Engineer: The target is the bacterial large ribosomal subunit protein uL30: MDKVRARLVRSPIGRCKRHKDTVAKLGFKRLRQTIIKENRPEIMGMLKSISYLVEIEPFSEEEGADA

The starting binder is a 126-residue nanobody: DVQLVESGGGLVQAGGSLRVSCAASGRTSRITAMGWFRQAPGKEREFVAAIRLLLDVEYYADSVKGRFTISRDSAKNTVYLQMNSLKPEDTAVYYCAAVSRPITDGEGFKTDVDYWGQGTQVTVSS

How does it sit?

Analyst: Every structure and outcome here is computed, not measured. Numbering runs sequentially along each chain, with no antibody scheme.

In CDR2, the binder's Arg52 hydrogen-bonds to the backbone of target Ser51 and Val54. Its Leu54 lies against the target's Ile56, Glu57 and Pro58 strand. Its Leu55 nestles between target Ile56 and the helix bearing Leu47, Lys48 and Ser51, while its Val57 rests on that lysine.

In CDR3, Pro102 meets target Glu55 and Glu57, Thr104 meets target Val54 and Glu55, and Asp105 forms a salt bridge with target Arg10.

Engineer: The starting design is our incumbent, and all mutations are in the binder. Does Leu55→Tyr/Pro102→Arg bind more tightly or more loosely?

Analyst: Far more loosely, by prediction. No reliable pose emerges. Tyrosine may be too bulky for leucine's place beside the target helix. Arginine could suit target Glu55 and Glu57 in charge, but gives up proline's rigidity. Either mutation could be responsible.

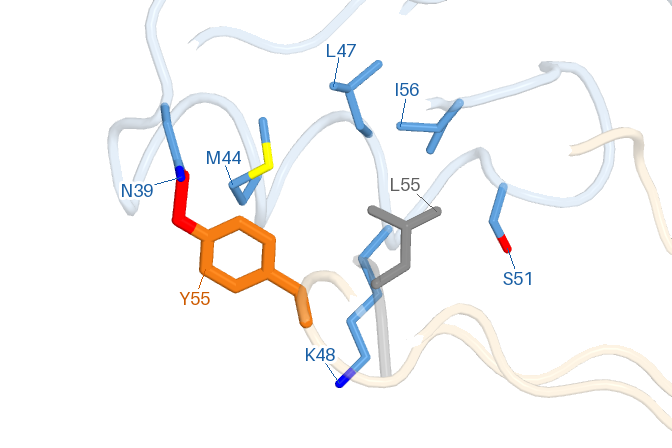
Leu55→Tyr near target Leu47, Lys48, Ser51 and Ile56, with the old side chain gray, the new one orange and target residues blue. Only one of the repeated predictions is pictured each time, with dashes for its possible hydrogen bonds; only those that persist from model to model count as bonds in the text.

Engineer: What is the effect of Arg52→His?

Analyst: Negative, in the prediction. Arginine reaches the backbone of target Ser51 and Val54, whereas histidine keeps no lasting contact, probably because it is too short. The binder's Leu55 also slips off target Leu47 and Ser51, and a new contact between binder Thr32 and target Glu57 does not compensate.

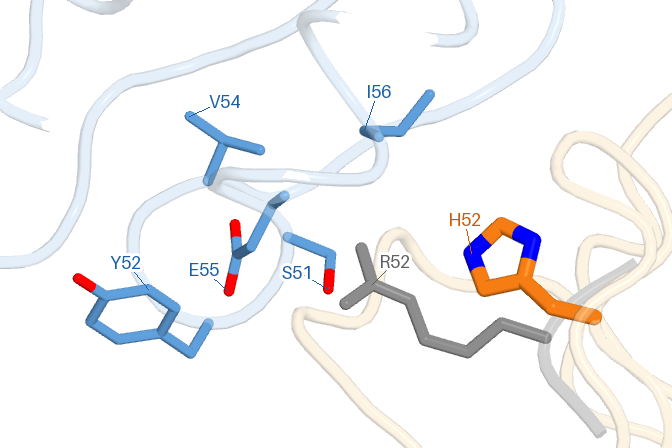
Arg52→His near target Ser51, Tyr52 and Val54.

Engineer: What does Thr32→Asn/Leu54→Ile do to the interaction?

Analyst: It is predicted to tighten it, and this becomes the incumbent. In CDR1, threonine only grazes target Ile56 and Glu57, but asparagine hydrogen-bonds to the Ile56 backbone. Isoleucine keeps leucine's contacts with target Ile56, Glu57 and Pro58. The new bond is a plausible cause, though the trial cannot separate the mutations.

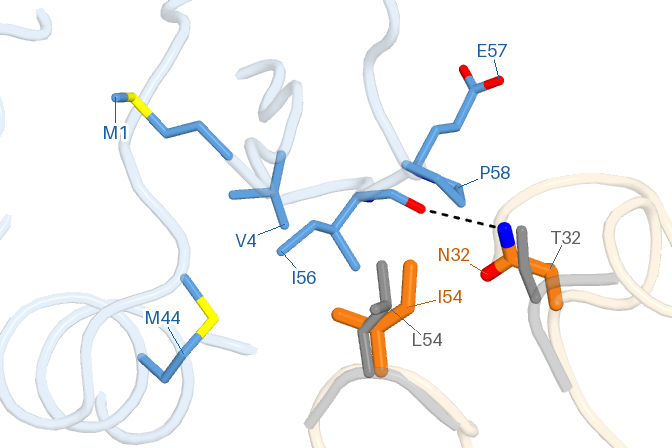
Thr32→Asn/Leu54→Ile beside target Ile56, Glu57 and Pro58.

Engineer: Is Asn32→Asp/Thr104→Ile a better binder than the incumbent?

Analyst: No, it is predicted to be poorer. Aspartate lacks asparagine's hydrogen-bond donor, and the bond to target Ile56 disappears. Thr104 lies against target Tyr52, Val54 and Glu55, while isoleucine merely brushes Tyr52.

Elsewhere, binder Tyr59 gains a hydrogen bond to target Ser51, and binder Arg101 replaces Pro102 against target Glu55. That arginine also approaches target Arg7, a possible repulsion.

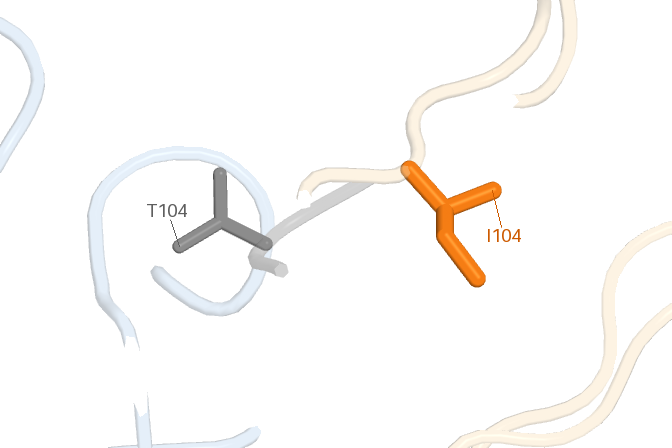
Thr104→Ile, with the old binder laid onto the new pose and no target residue close enough to draw.

Engineer: Does Arg30→Leu/Leu55→Arg hold onto the target as well?

Analyst: No, its predicted hold is far weaker, with no dependable pose. Arg30 in CDR1 has no regular target contact to lose, so suspicion falls on position 55. Arginine there would bring a positive charge to a largely nonpolar patch beside target Lys48.

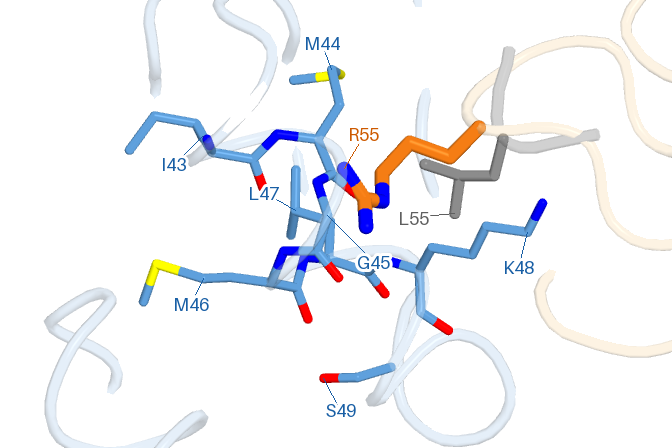
Leu55→Arg, laid onto the earlier design's pose, near target Met44, Leu47 and Lys48.

Engineer: Does Leu55→Tyr/Ile103→Leu retain, exceed or fall short of the incumbent's binding?

Analyst: It falls far short in the prediction, and no convincing pose forms. Ile103 in CDR3 only skims target Val54, and leucine is a conservative replacement. Tyrosine, shared with the earlier pair, is the likelier problem.

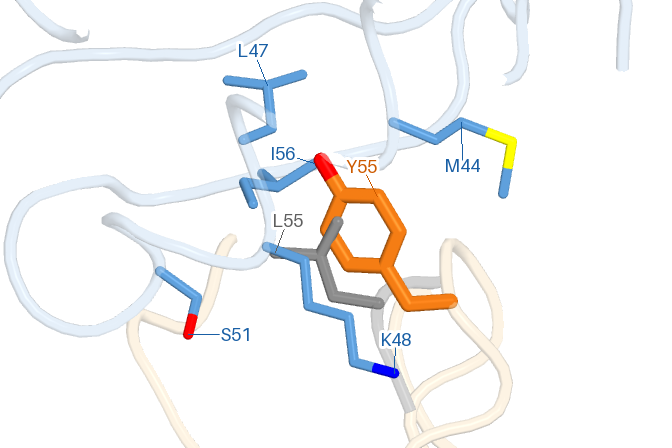
Leu55→Tyr among target Met44, Leu47, Lys48, Ser51 and Ile56.

Engineer: Is binding tighter or looser with Ile54→Asn/Asp105→Gln?

Analyst: Much looser, as modelled, without a trustworthy pose. Asparagine puts a polar group where isoleucine covers target Ile56, Glu57 and Pro58. Neutral glutamine cannot keep the salt bridge to target Arg10. Both losses could matter.

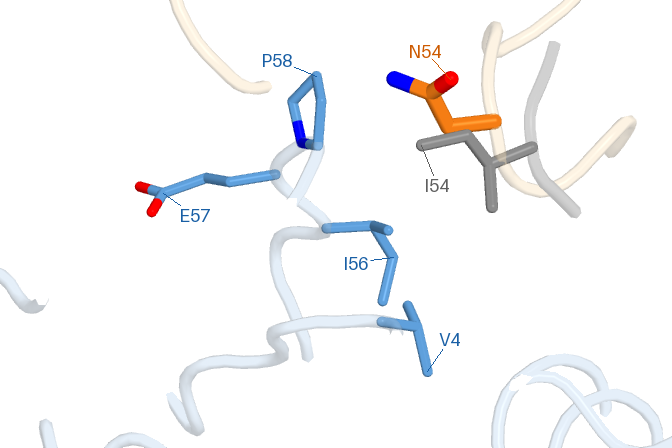
Ile54→Asn near target Val4, Ile56, Glu57 and Pro58.

Engineer: How would you sum up Leu55→Pro?

Analyst: Strongly negative for predicted binding. This mutation alone leaves no credible pose. Proline is nonpolar, but probably cannot reach target Leu47 and Ile56 as leucine does, and its ring may distort CDR2.

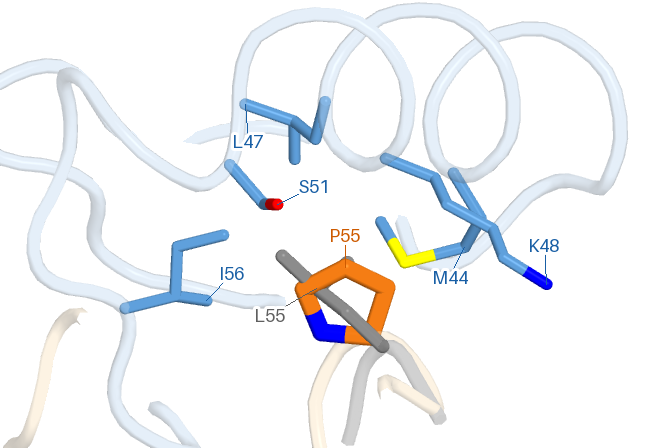
Leu55→Pro near target Leu47, Lys48, Ser51 and Ile56.

Engineer: Say what Asp112→Asn does to the interaction.

Analyst: It tightens the modelled interaction and is carried forward. Neither residue at this CDR3 position stays in contact with the target, so contacts do not explain the gain. Removing a negative charge might alter the loop's shape or electrostatics.

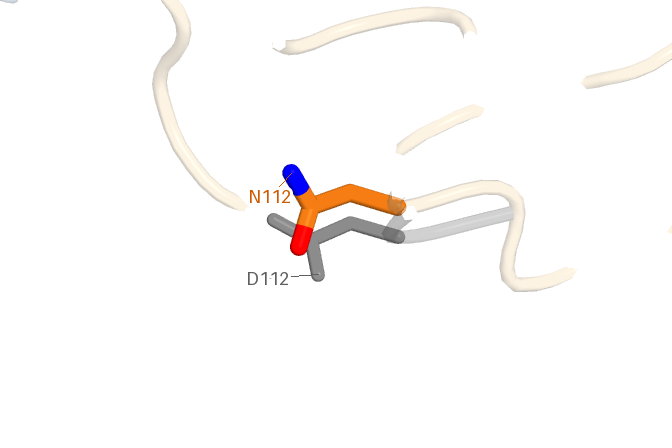
Asp112→Asn, with no target residue close enough to draw.

Engineer: Would Asn32→Leu/Leu55→Tyr make a better binder?

Analyst: No, a far poorer one is predicted, with no settled pose. Leucine's side chain cannot make asparagine's hydrogen bond to target Ile56. But tyrosine at 55 has now accompanied this outcome with three different partners, so we learn little about position 32.

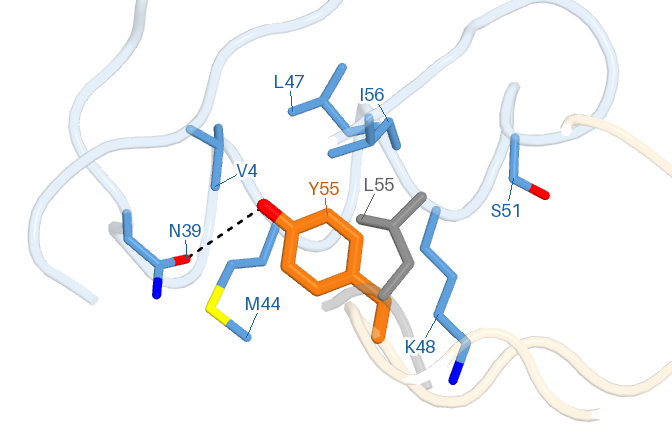
Leu55→Tyr near target Val4, Met44, Leu47, Lys48 and Ile56.

Engineer: Does Gly108→Gln keep the incumbent's grip?

Analyst: Yes, it is expected to hold about as well, and the incumbent stays. Glycine at this CDR3 position has no sustained target contact. Glutamine just brushes target Arg10, apparently too lightly to matter.

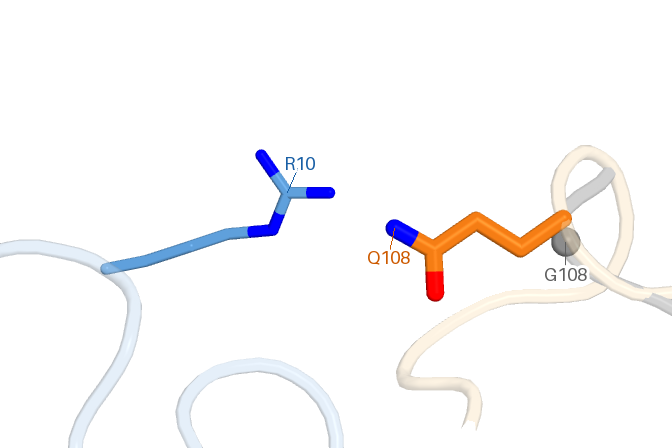
Gly108→Gln near target Arg10.

Engineer: Does Thr28→Leu/Leu55→Lys match, exceed or fall short of the incumbent?

Analyst: Its computed binding falls far short, and the pose is unresolved. Thr28 in CDR1 makes no consistent target contact. Lysine, like arginine, would replace leucine's nonpolar tip with a charge near target Leu47 and Lys48, making it the likelier cause.

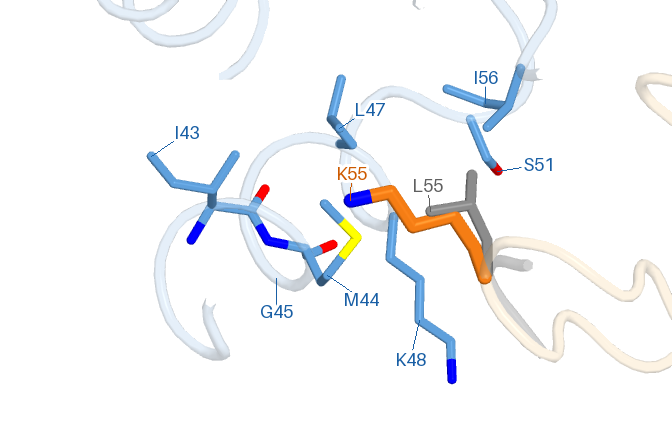
Leu55→Lys, laid onto the earlier design's pose, near target Leu47, Lys48, Ser51 and Ile56.

Engineer: Does Gly26→Leu/Ile54→Phe bind more tightly or more loosely?

Analyst: Much more loosely, the prediction says. Phenylalanine still lies against target Ile56, Glu57 and Pro58, and position 26 stays out of the interface, so the contacts leave this unexplained. The ring may fit less well, or losing glycine may strain CDR1.

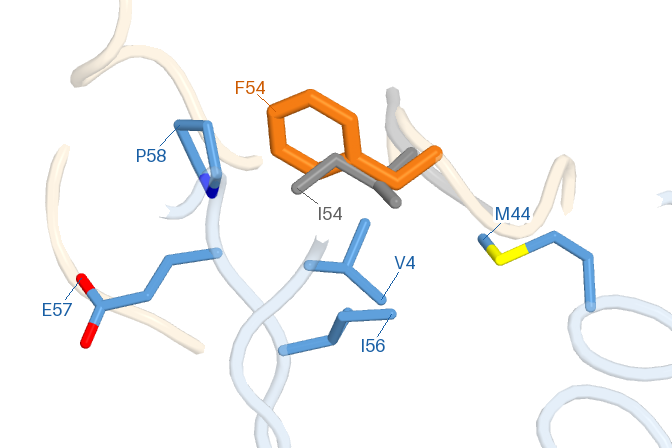
Ile54→Phe beside target Ile56, Glu57 and Pro58.

Engineer: What is the net effect of Arg30→Ser/Asp56→Gly?

Analyst: Positive for predicted binding, making it the new incumbent. Neither arginine nor serine at 30 engages the target. The backbone of binder Asp56 hydrogen-bonds to target Lys48, whereas glycine only grazes it, so contacts do not account for the improvement. Glycine might relax the CDR2 turn, but neither mutation is tested alone.

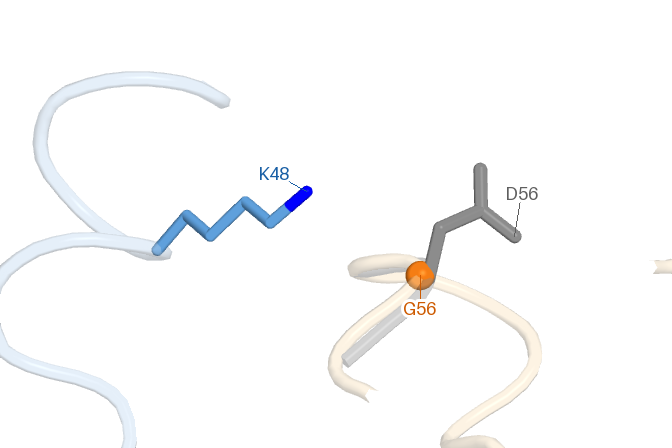
Asp56→Gly near target Lys48.

Engineer: What happens to the interaction with Ile31→Leu/Arg101→Lys?

Analyst: Nothing notable; the predicted interaction holds, and the incumbent stays. These are conservative swaps in CDR1 and CDR3, with no persistent target contact before or after.

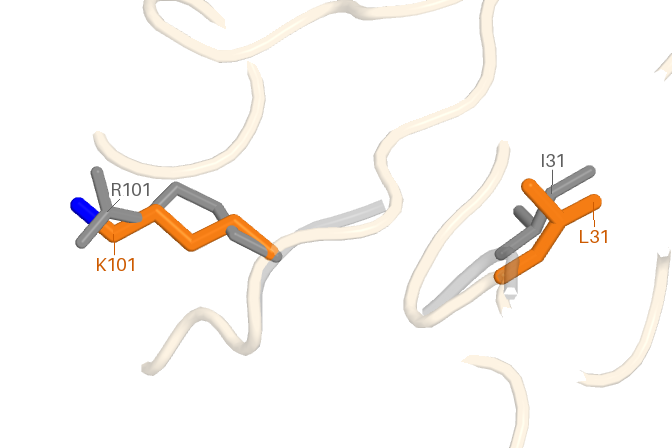
Ile31→Leu/Arg101→Lys, with no target residue close enough to draw.

Engineer: Is Met34→Thr/Ser100→Lys the better binder?

Analyst: No, it is predicted to be on par and is not kept. One mutation shortens a CDR1 side chain and the other adds charge to CDR3, but neither position engages the target in either form.

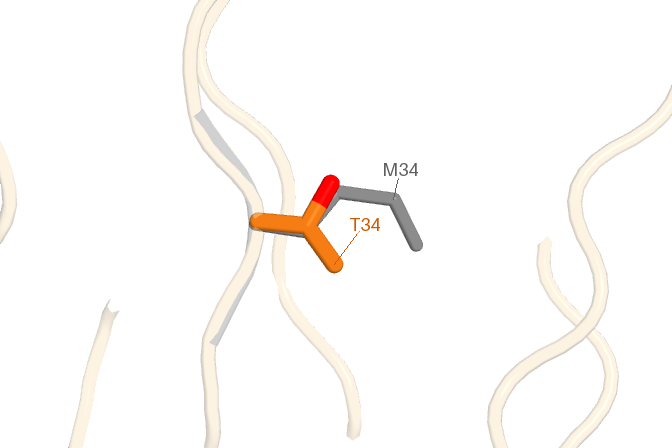
Met34→Thr, with no target residue close enough to draw.

Engineer: Does Ile31→Leu/Ser100→Lys hold on as well as the incumbent?

Analyst: Yes, about as well in the model, so the incumbent remains. Both positions again stay clear of the interface, consistent with the earlier pairs containing these mutations.

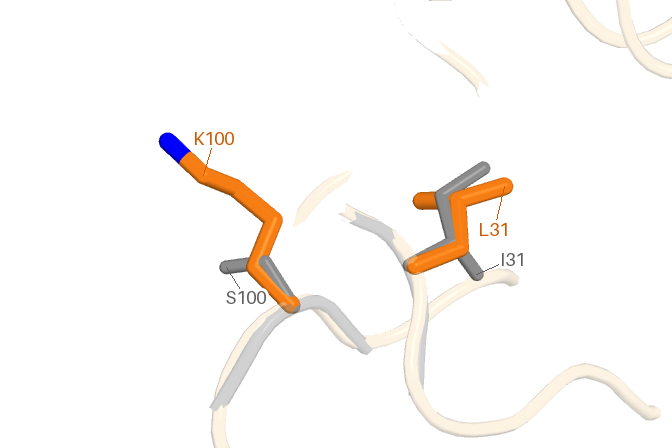
Ile31→Leu/Ser100→Lys, with no target residue close enough to draw.

Engineer: Which design comes out best overall?

Analyst: The one carrying Arg30→Ser/Thr32→Asn/Leu54→Ile/Asp56→Gly/Asp112→Asn: DVQLVESGGGLVQAGGSLRVSCAASGRTSSINAMGWFRQAPGKEREFVAAIRLILGVEYYADSVKGRFTISRDSAKNTVYLQMNSLKPEDTAVYYCAAVSRPITDGEGFKTNVDYWGQGTQVTVSS

It is predicted to bind far better than the start, with moderate confidence in the interface.

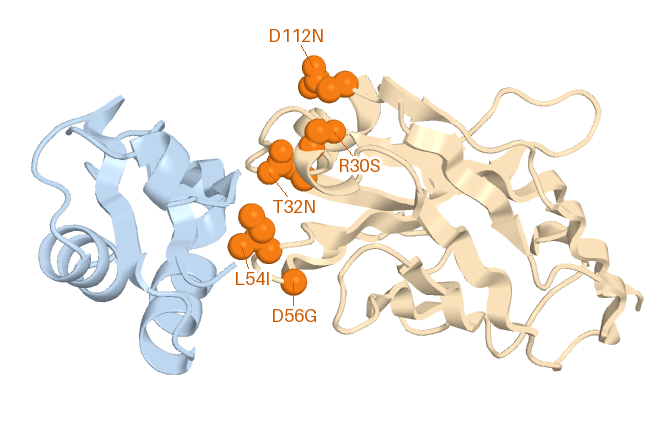
The whole final complex, with the target pale blue, the binder pale orange and side chains that differ from the start as orange spheres.

Engineer: So what does this target want from a binder?

Analyst: The predictions favor a CDR2 with compact, branched nonpolar side chains. Leu55 fits against target Leu47, Ser51 and Ile56, while Ile54 covers target Met1, Ile56, Glu57 and Pro58. Val57 rests on target Lys48, and Arg52 supplies a long hydrogen-bond donor for the backbone of target Ser51 and Val54.

In CDR3, they keep Pro102 and the small, polar Thr104 along the target's Glu55 strand, with a negative charge at 105 facing target Arg10, though none is varied alone. Asparagine is favored at 112, away from the interface. Ser30, Asn32 and Gly56 arrive in favorable pairs, although Asn32's hydrogen bond is not among the final design's main contacts.

The predictions argue against proline at 55 and histidine at 52. Paired mutations also warn against aromatic or positively charged side chains at 55 and, less firmly, against polar or aromatic ones at 54.